Interviewer: What is the target?

Designer: A SnoaL-like protein from Microbacterium agarici, possibly just one domain of it. The site lies mostly on its beta strands, with some loop residues, and faces two helices of a 78-residue minibinder.

Interviewer: The target sequence is: MEINLPSDCGNAPRTIIVGEFVAKWAQGESDAVAEWLADEARWSIVGEGTHLGPRGSREAIPRITAERLDVLSIVAHGRFASCDGYLEAGTTRIAFSHVFRFAGASKSAKVAELRTYLVQTS

The starting binder is: NDDDDVYKKLMAQYNHHQNLKRELKKKINSGNSSSSTKQQYKEIKKLLKEFLKLIKEEKKRQQQRRKKKKKKKKKKKS

Predicted structure:
């Protein structure tokens, strides 16, 4: 898989965490993304369902085997963070967005809520 | 400057979600939409409001920082 993260992410710890999270998510590494989920985390795939707890990551990884991940931007602000971009496999292109709410403002706080938008654009 | 970068990133993400909203609306207007697509459209409208709130808050924070810098410069000159 080709992975392209935005060059302007800086060194902010939460931005680095989101970048690692989305890359592991795109690769289908459910155990790796689960490590960041709080015990009572809610991960909603908008329009499809909500998955609870760290093991919910098994249901939330992409259904396609992507060849390319392009992350356009990552922003973090307090407990909020968000990233957006595209997954590509063959002629299939899926626009995505992840919107995070962390359990607290600390660098070590885990994800309490995650909303994921997936919209096939080709 | 990290503060300028946050505002720019929030604006870029707002524009990305506006594009997603347009794509979802096209699917709905074509009559080729599922209940999932309609729910995504409903929720993305709410998300756009969340981004606007964050953008407003960031703009206020940057304005307050500029006023604080101006006060410091005036005190040093006096």
């Amino acid at each position: 898989m080709e992975i392209n993260l935005p060059s302007d992410c800086g060194n902010a710890p939460r931005t680095i965490i989101v970048g690692e999270f989305v890359a592991k998510w795109a690769q289908g590494e459910s155990d790796a993304v689960a490590e960041w989920l709080a015990d009572e985390a809610r991960w909603s795939i908008v329009g499809e369902g909500t998955h609870l707890g760290p093991r919910g990551s098994r249901e939330a990884i992409p259904r396609i085997t992507a060849e390319r991940l392009d992350v356009l931007s990552i922003v973090a602000h307090g407990r909020f963070a968000s990233c957006d971009g595209y997954l590509e496999a063959g002629t299939t292109r899926i626009a995505f967005s992840h919107v995070f709410r962390f359990a607290g403002a600390s660098k070590s706080a885990k994800v309490a809520e995650l909303r994921t938008y997936l919209v096939q654009t080709s | 400057n990290d503060d300028d970068d946050v505002y720019k990133k929030l604006m870029a993400q707002y524009n990305h979600h506006q594009n997603l909203k347009r794509e979802l609306k096209k699917k709905i207007n074509s009559g080729n939409s599922s209940s999932s697509t309609k729910q995504q459209y409903k929720e993305i409208k709410k998300l756009l409001k969340e981004f606007l709130k964050l953008i407003k808050e960031e703009k206020k924070r940057q304005q307050q920082r500029r006023k604080k810098k101006k006060k410091k410069k005036k005190k040093k000159k006096s």

How do they meet?

Designer: The binder's first helix runs from target Val75 past Ser82 and Ser97 to Val119. Its second runs from target Gly47 past Tyr117 and Arg115 to Phe80. All structures and binding outcomes here come from computation rather than measurement.

Interviewer: What does Leu24Glu/Glu50Gln do to the binder?

Designer: Predicted affinity decreases sharply. Glu24 still touches target Val119, but puts a charge against a nonpolar side chain. Gln50 keeps a hydrogen bond to target Arg115 in place of the salt bridge. Either could be costly.

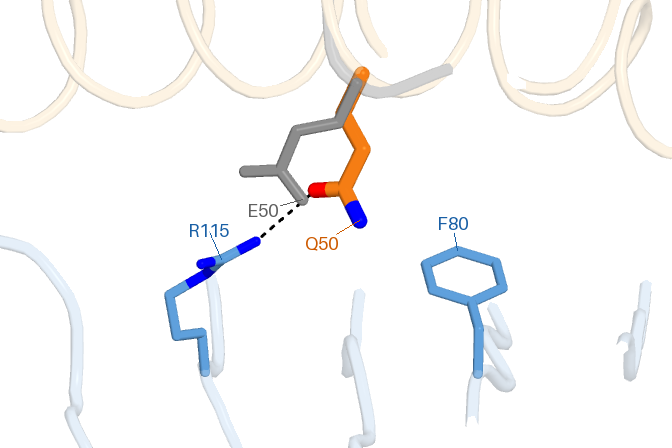
Glu50Gln near target Phe80 and Arg115, with the old side chain gray, the new one orange and target residues blue. Each close-up shows one of several predicted models, with close polar atoms joined by dashes; some don't hold up in repeat predictions, and the text doesn't count them.

Interviewer: And Leu20Met/Glu43Lys/Glu50Asp/Leu54Val?

Designer: It scores far below the start. Met20 reaches beyond target Val119 to Ala95, Phe96 and Tyr117. However, Lys43 loses target Tyr117, the shorter Asp50 loses Arg115, and Val54 leaves Phe80. Those losses may outweigh anything methionine adds.

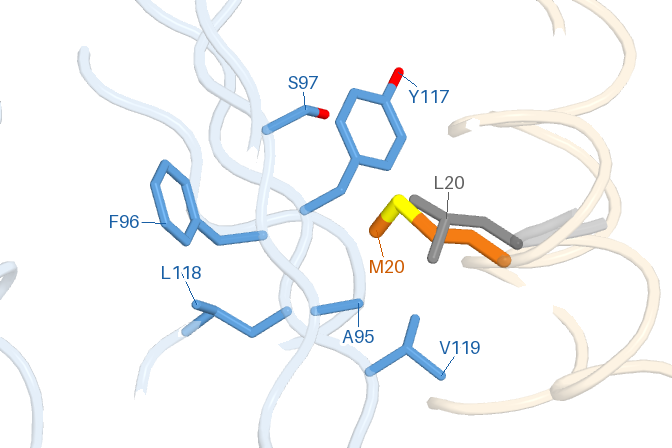
Leu20Met with target Ala95, Phe96, Tyr117 and Val119.

Interviewer: How about Lys9Asn/Gln40Asp?

Designer: That is much less likely to bind, by the model, and has no reliable pose. Lys9 and Gln40 normally hydrogen-bond to the target backbone at Asp8 and Leu118, respectively. The shorter replacements may not reach.

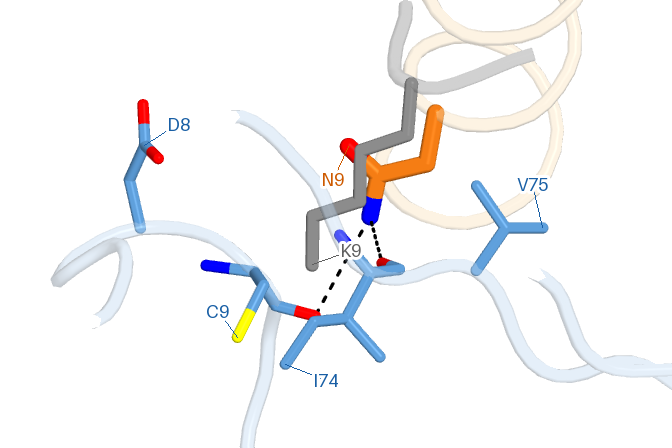
Lys9Asn beside target Asp8, Ile74 and Val75.

Interviewer: What happens with Glu50Arg/Phe51Lys?

Designer: It is predicted to diminish binding greatly. The placement is uncertain, but Arg50 would face a like charge in target Arg115, and Lys51 removes the ring resting on target Phe80.

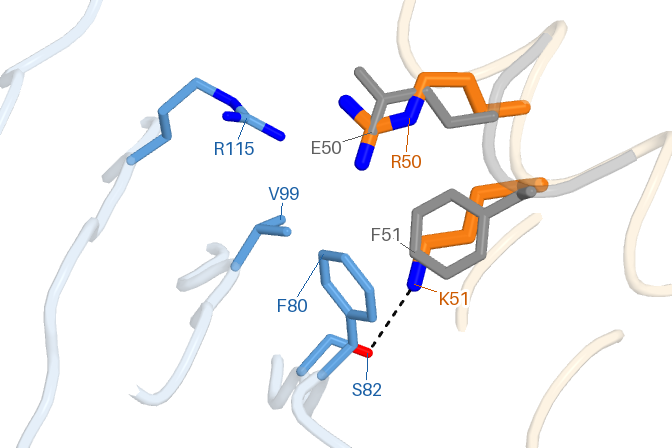
Glu50Arg/Phe51Lys near target Phe80 and Arg115.

Interviewer: And Ile44Val/Lys71Ala?

Designer: Predicted affinity is essentially unchanged, so the start remains the best design so far. The smaller Val44 only grazes target Tyr117, suggesting that isoleucine's extra carbon is dispensable. Binder position 71 has no lasting contact either way.

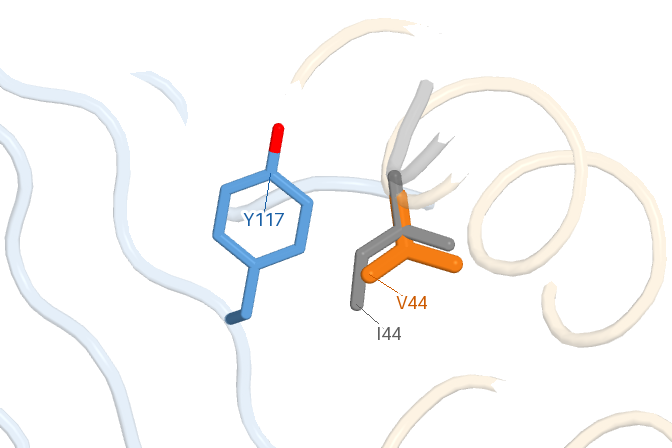
Ile44Val beside target Tyr117.

Interviewer: What about Ile44Lys/Leu54Phe?

Designer: It is a far poorer predicted binder, with no dependable pose. Lysine brings charge where isoleucine meets target Tyr117, and phenylalanine may be too bulky for leucine's place against target Phe80.

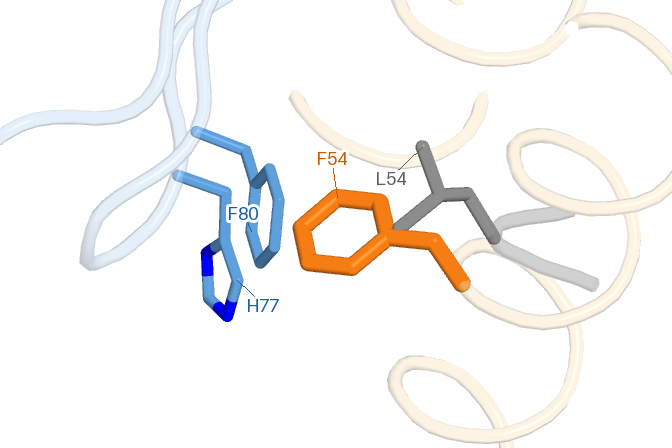
Leu54Phe near target His77 and Phe80.

Interviewer: How does Lys9Tyr/Ser36Thr/Gln40His/Phe51Ile fare?

Designer: It scores far below the start and cannot be placed confidently. Rings replace the flexible Lys9 and Gln40, which reach the target backbone. Ser36's bond to target Gly47 and Phe51's packing on target Phe80 are also at stake, so no single cause stands out.

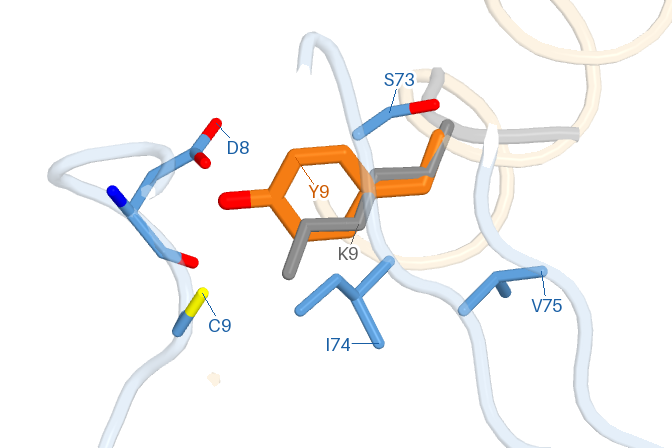
Lys9Tyr, laid onto the earlier design's pose, near target Asp8 and Val75.

Interviewer: And Lys9His/Leu24Phe/Glu43Gln/Glu58Gln?

Designer: Predicted affinity decreases steeply, and the pose is unresolved. His9 lacks lysine's reach toward target Asp8, while Phe24 might crowd target Val119. The glutamines remove charges near target Tyr117 and His77, with unknown individual effects.

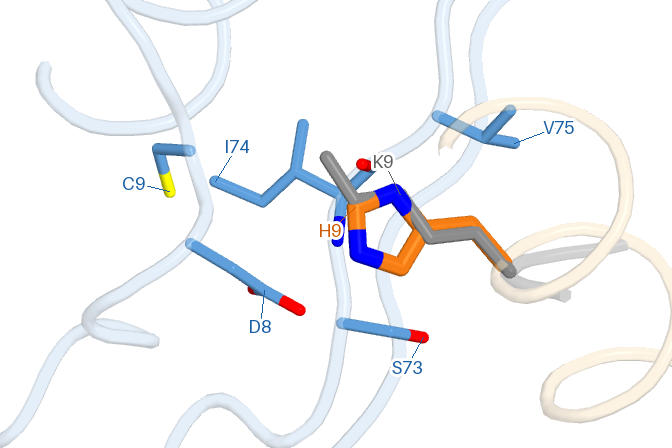
Lys9His, laid onto the earlier design's pose, near target Asp8 and Val75.

Interviewer: What does Gln40Glu/Phe51Tyr do?

Designer: It makes a much poorer predicted binder, without a trustworthy pose. Glutamate matches glutamine's shape but cannot donate a hydrogen bond, which may matter at the backbone of target Leu118. Tyrosine adds a polar hydroxyl near target Phe80.

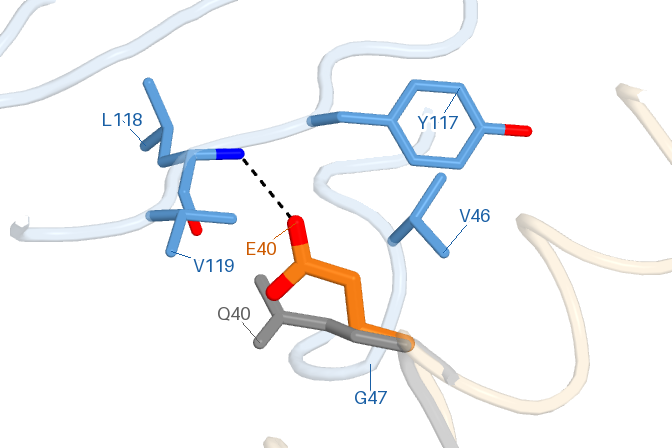
Gln40Glu near target Val46, Gly47 and Leu118.

Interviewer: And Asp5Arg/Glu58Phe?

Designer: Predicted affinity increases, making this the best design so far, and both substitutions carry forward. Phe58 packs against target His77, which glutamate only brushed. Arg5, replacing a residue with no stable contact, comes just within reach of the oppositely charged target Asp8. Binder Val6 also gains target Val75, and Lys9 bonds to the backbone of target Ile74. The ring contact plausibly helps, but the substitutions share the credit.

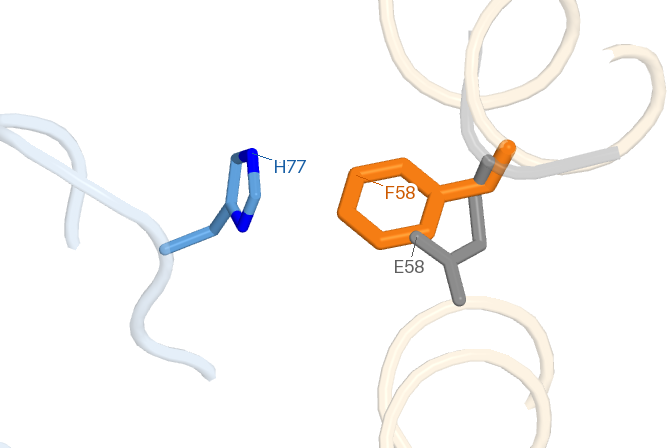
Glu58Phe beside target His77.

Interviewer: On that background, what about Glu23Met/Leu24Ile/Gln40Arg/Leu47Tyr?

Designer: By the model, it is far less likely to bind, and no clear pose emerges. The first two alter contacts with target Thr121 and Val119. Arg40 and Tyr47 are larger than their predecessors and may crowd target Val46 and Val99, respectively.

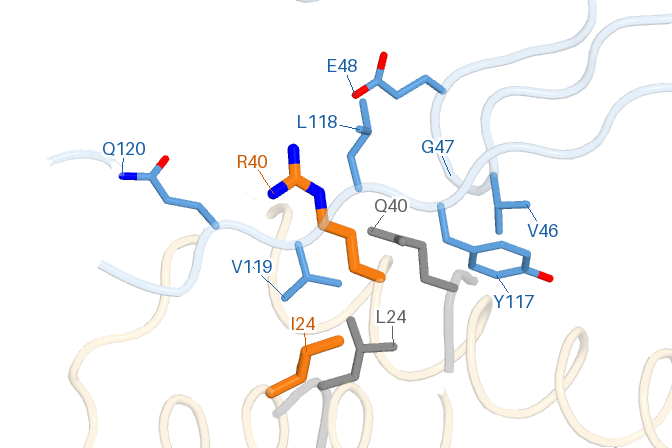
Leu24Ile/Gln40Arg near target Val46, Leu118 and Val119.

Interviewer: And Lys27Met/Gln39Glu/Glu43Asp/Arg61Lys?

Designer: It scores below the best design so far. Asp43 gains a salt bridge to target Arg115, and Glu39 stays against target Gly47. But Met27 cannot make lysine's hydrogen bond to the backbone of target Gln120, and Lys61 loses arginine's bond to target His77. The new charge pair apparently does not compensate.

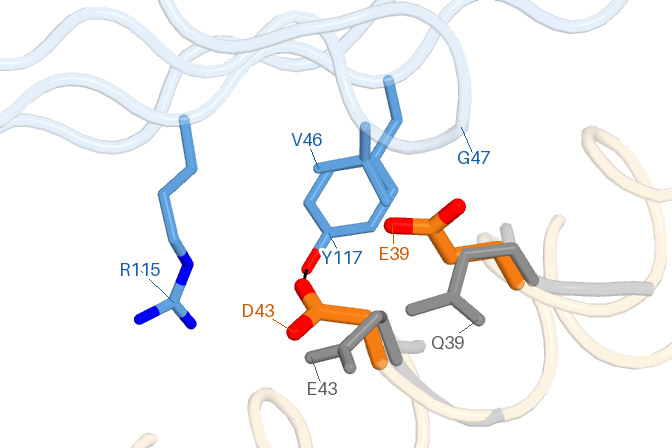
Gln39Glu/Glu43Asp with target Val46, Gly47, Arg115 and Tyr117.

Interviewer: What comes of Lys9Arg/Leu20Val/Lys27Phe/Phe58Tyr?

Designer: Predicted affinity decreases greatly, with no convincing pose. Val20 may fall short of target Val119, and Phe27 has no side-chain donor for target Gln120. The effects of Arg9 near target Asp8 and Tyr58 near His77 cannot be separated from these.

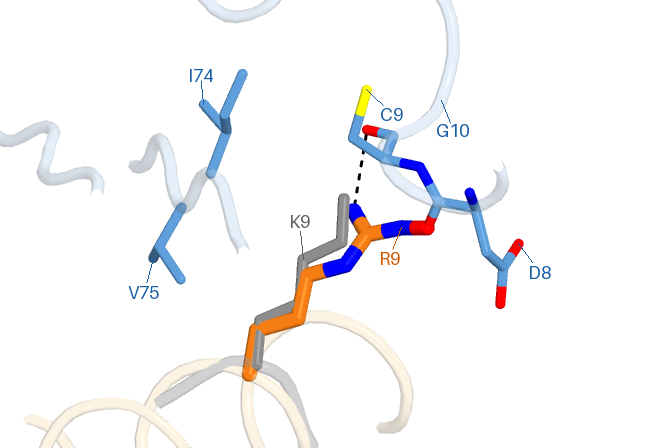
Lys9Arg near target Asp8, Ile74 and Val75.

Interviewer: How about Leu10Phe/Leu47Met?

Designer: That is predicted to diminish binding severely. Yet Phe10 adds target His77 and Phe80 to its Val75 contact, and Met47 adds target Arg115 to Val99 and Tyr117. Meanwhile, binder Val6 leaves target Val75, and Lys9 and Gln13 lose bonds to the target backbone. The bulkier ring may shift the first helix, so touching more residues need not mean fitting better.

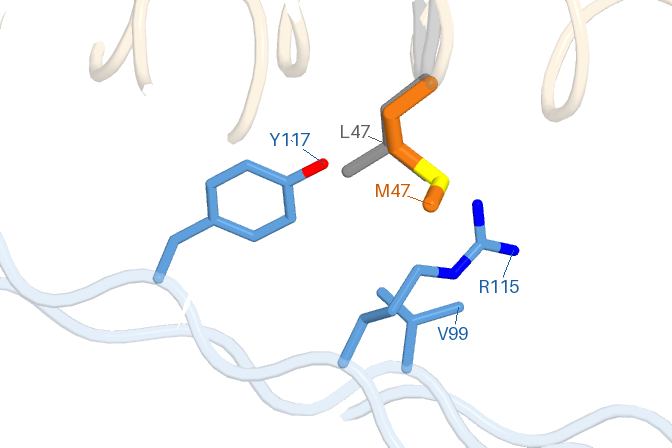
Leu47Met with target Val99, Arg115 and Tyr117.

Interviewer: And Phe51Val/Phe58Gly?

Designer: It is a much poorer predicted binder. Neither replacement holds a contact, so the packing these rings provided on target Phe80 and His77 disappears. Glycine may also destabilize the helix. New hydrogen bonds from binder Gln13 and His16 to target Asp84 do not rescue it.

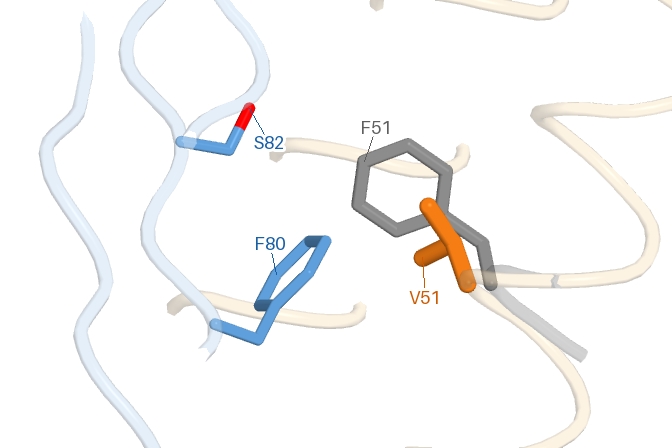
Phe51Val near target Phe80 and Ser82.

Interviewer: What about Ile44Phe/Leu54Gly/Phe58Trp/Arg61Met?

Designer: It scores far below the best design so far, and its position is uncertain. Gly54 removes a side chain from target Phe80, and Met61 gives up arginine's bonding group at target His77. The larger rings may fit badly against target Tyr117 and His77.

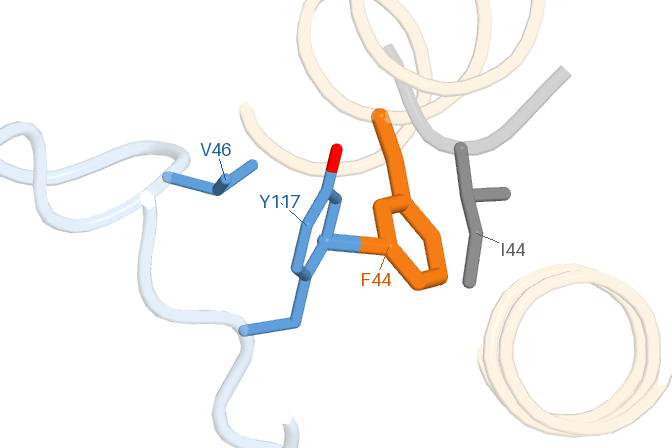
Ile44Phe near target Val46 and Tyr117.

Interviewer: And His16Lys/Ser36Lys/Glu43Ile/Glu50Trp?

Designer: The model makes it much less likely to bind and settles on no pose. Trp50 cannot form the salt bridge with target Arg115. The lysines replace residues bonded to the target backbone at Phe96 and Gly47, and Ile43 puts a branched side chain by target Val46 and Tyr117. Any of these could contribute.

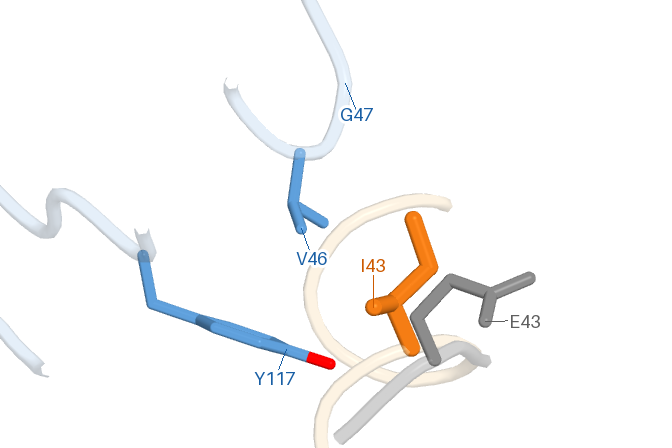
Glu43Ile near target Val46, Gly47 and Tyr117.

Interviewer: What does Lys9Arg/Ile44Leu do?

Designer: Predicted affinity decreases. Arg9 keeps target Asp8 and Val75 but loses the bond to the Ile74 backbone. Leu44 still meets target Tyr117, while binder Arg61 loses its bond to target His77. Even conservative substitutions seem able to disturb the fit.

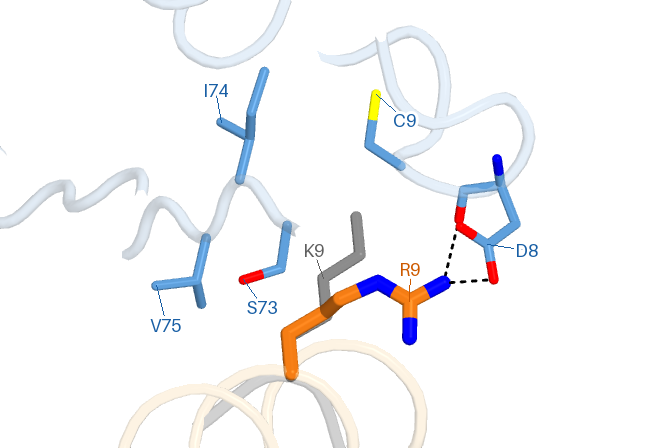
Lys9Arg with target Asp8, Ile74 and Val75.

Interviewer: And Leu20Met/Arg22Ala/Gln39Glu/Ile44Val?

Designer: This is predicted to boost binding, and all four are kept. Met20 spreads across target Ala95, Phe96, Tyr117 and Val119, where leucine meets only Val119. Glu39 and Val44 preserve contacts with target Gly47 and Tyr117, and position 22 stays off the interface. Some contacts go, including binder Glu43's backbone bond to target Tyr117. Methionine's flexible, nonpolar chain is a plausible source of the gain, though it is never tested alone and also appears in a much poorer design.

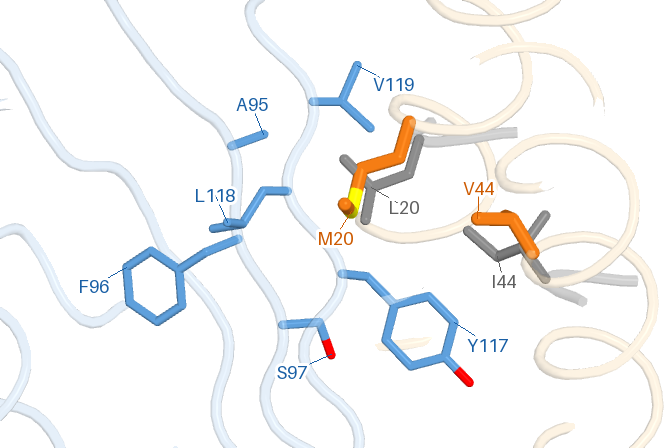
Leu20Met/Ile44Val with target Ala95, Phe96, Tyr117 and Val119.

Interviewer: Which design is best overall?

Designer: That one, carrying Asp5Arg/Leu20Met/Arg22Ala/Gln39Glu/Ile44Val/Glu58Phe. It is a far better predicted binder than the start, with a confidently modelled interface.

Its sequence is: NDDDRVYKKLMAQYNHHQNMKAELKKKINSGNSSSSTKEQYKEVKKLLKEFLKLIKEFKKRQQQRRKKKKKKKKKKKS

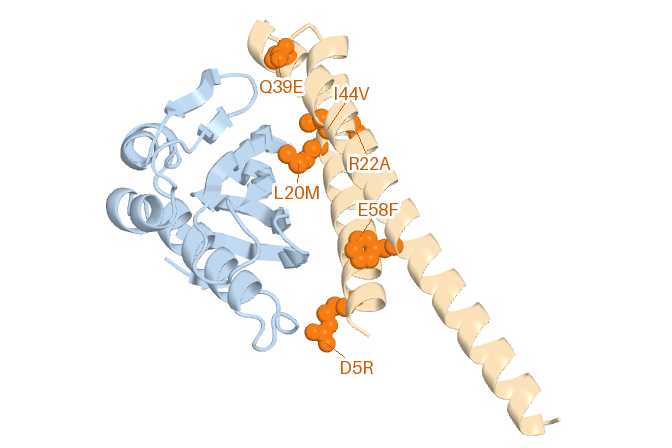
The final complex, with the target pale blue, the binder pale orange and side chains that differ from the start as orange spheres.

Interviewer: So what does this target want from a binder?

Designer: The predictions favor nonpolar side chains fitted to the strands: Val6 and Leu10 on target Val75, Met20 between target Ala95 and Val119, Leu24 on Val119, Val44 and Leu47 on target Tyr117, Leu54 on target Phe80, and Phe58 on target His77. Phe51 also seems worth keeping, since every design replacing it fares badly, although it shows no steady contact in the final model.

Among polar residues, they favor Lys9, His16, Lys27, Ser36 and Gln40 bonding to the target backbone, and Glu50 paired with target Arg115. Binder Gln13 and His17 bond to target serines, but are never varied.

They disfavor shortening or removing the acid at binder position 50, replacing Lys9 or Gln40, putting charge at 24 or 44, and stripping the side chains that cover target Phe80 and His77. Extra bulk at binder positions 10, 44, 47 and 54 also accompanies poorer predictions. Because substitutions always come in groups, these preferences are inferences about each position.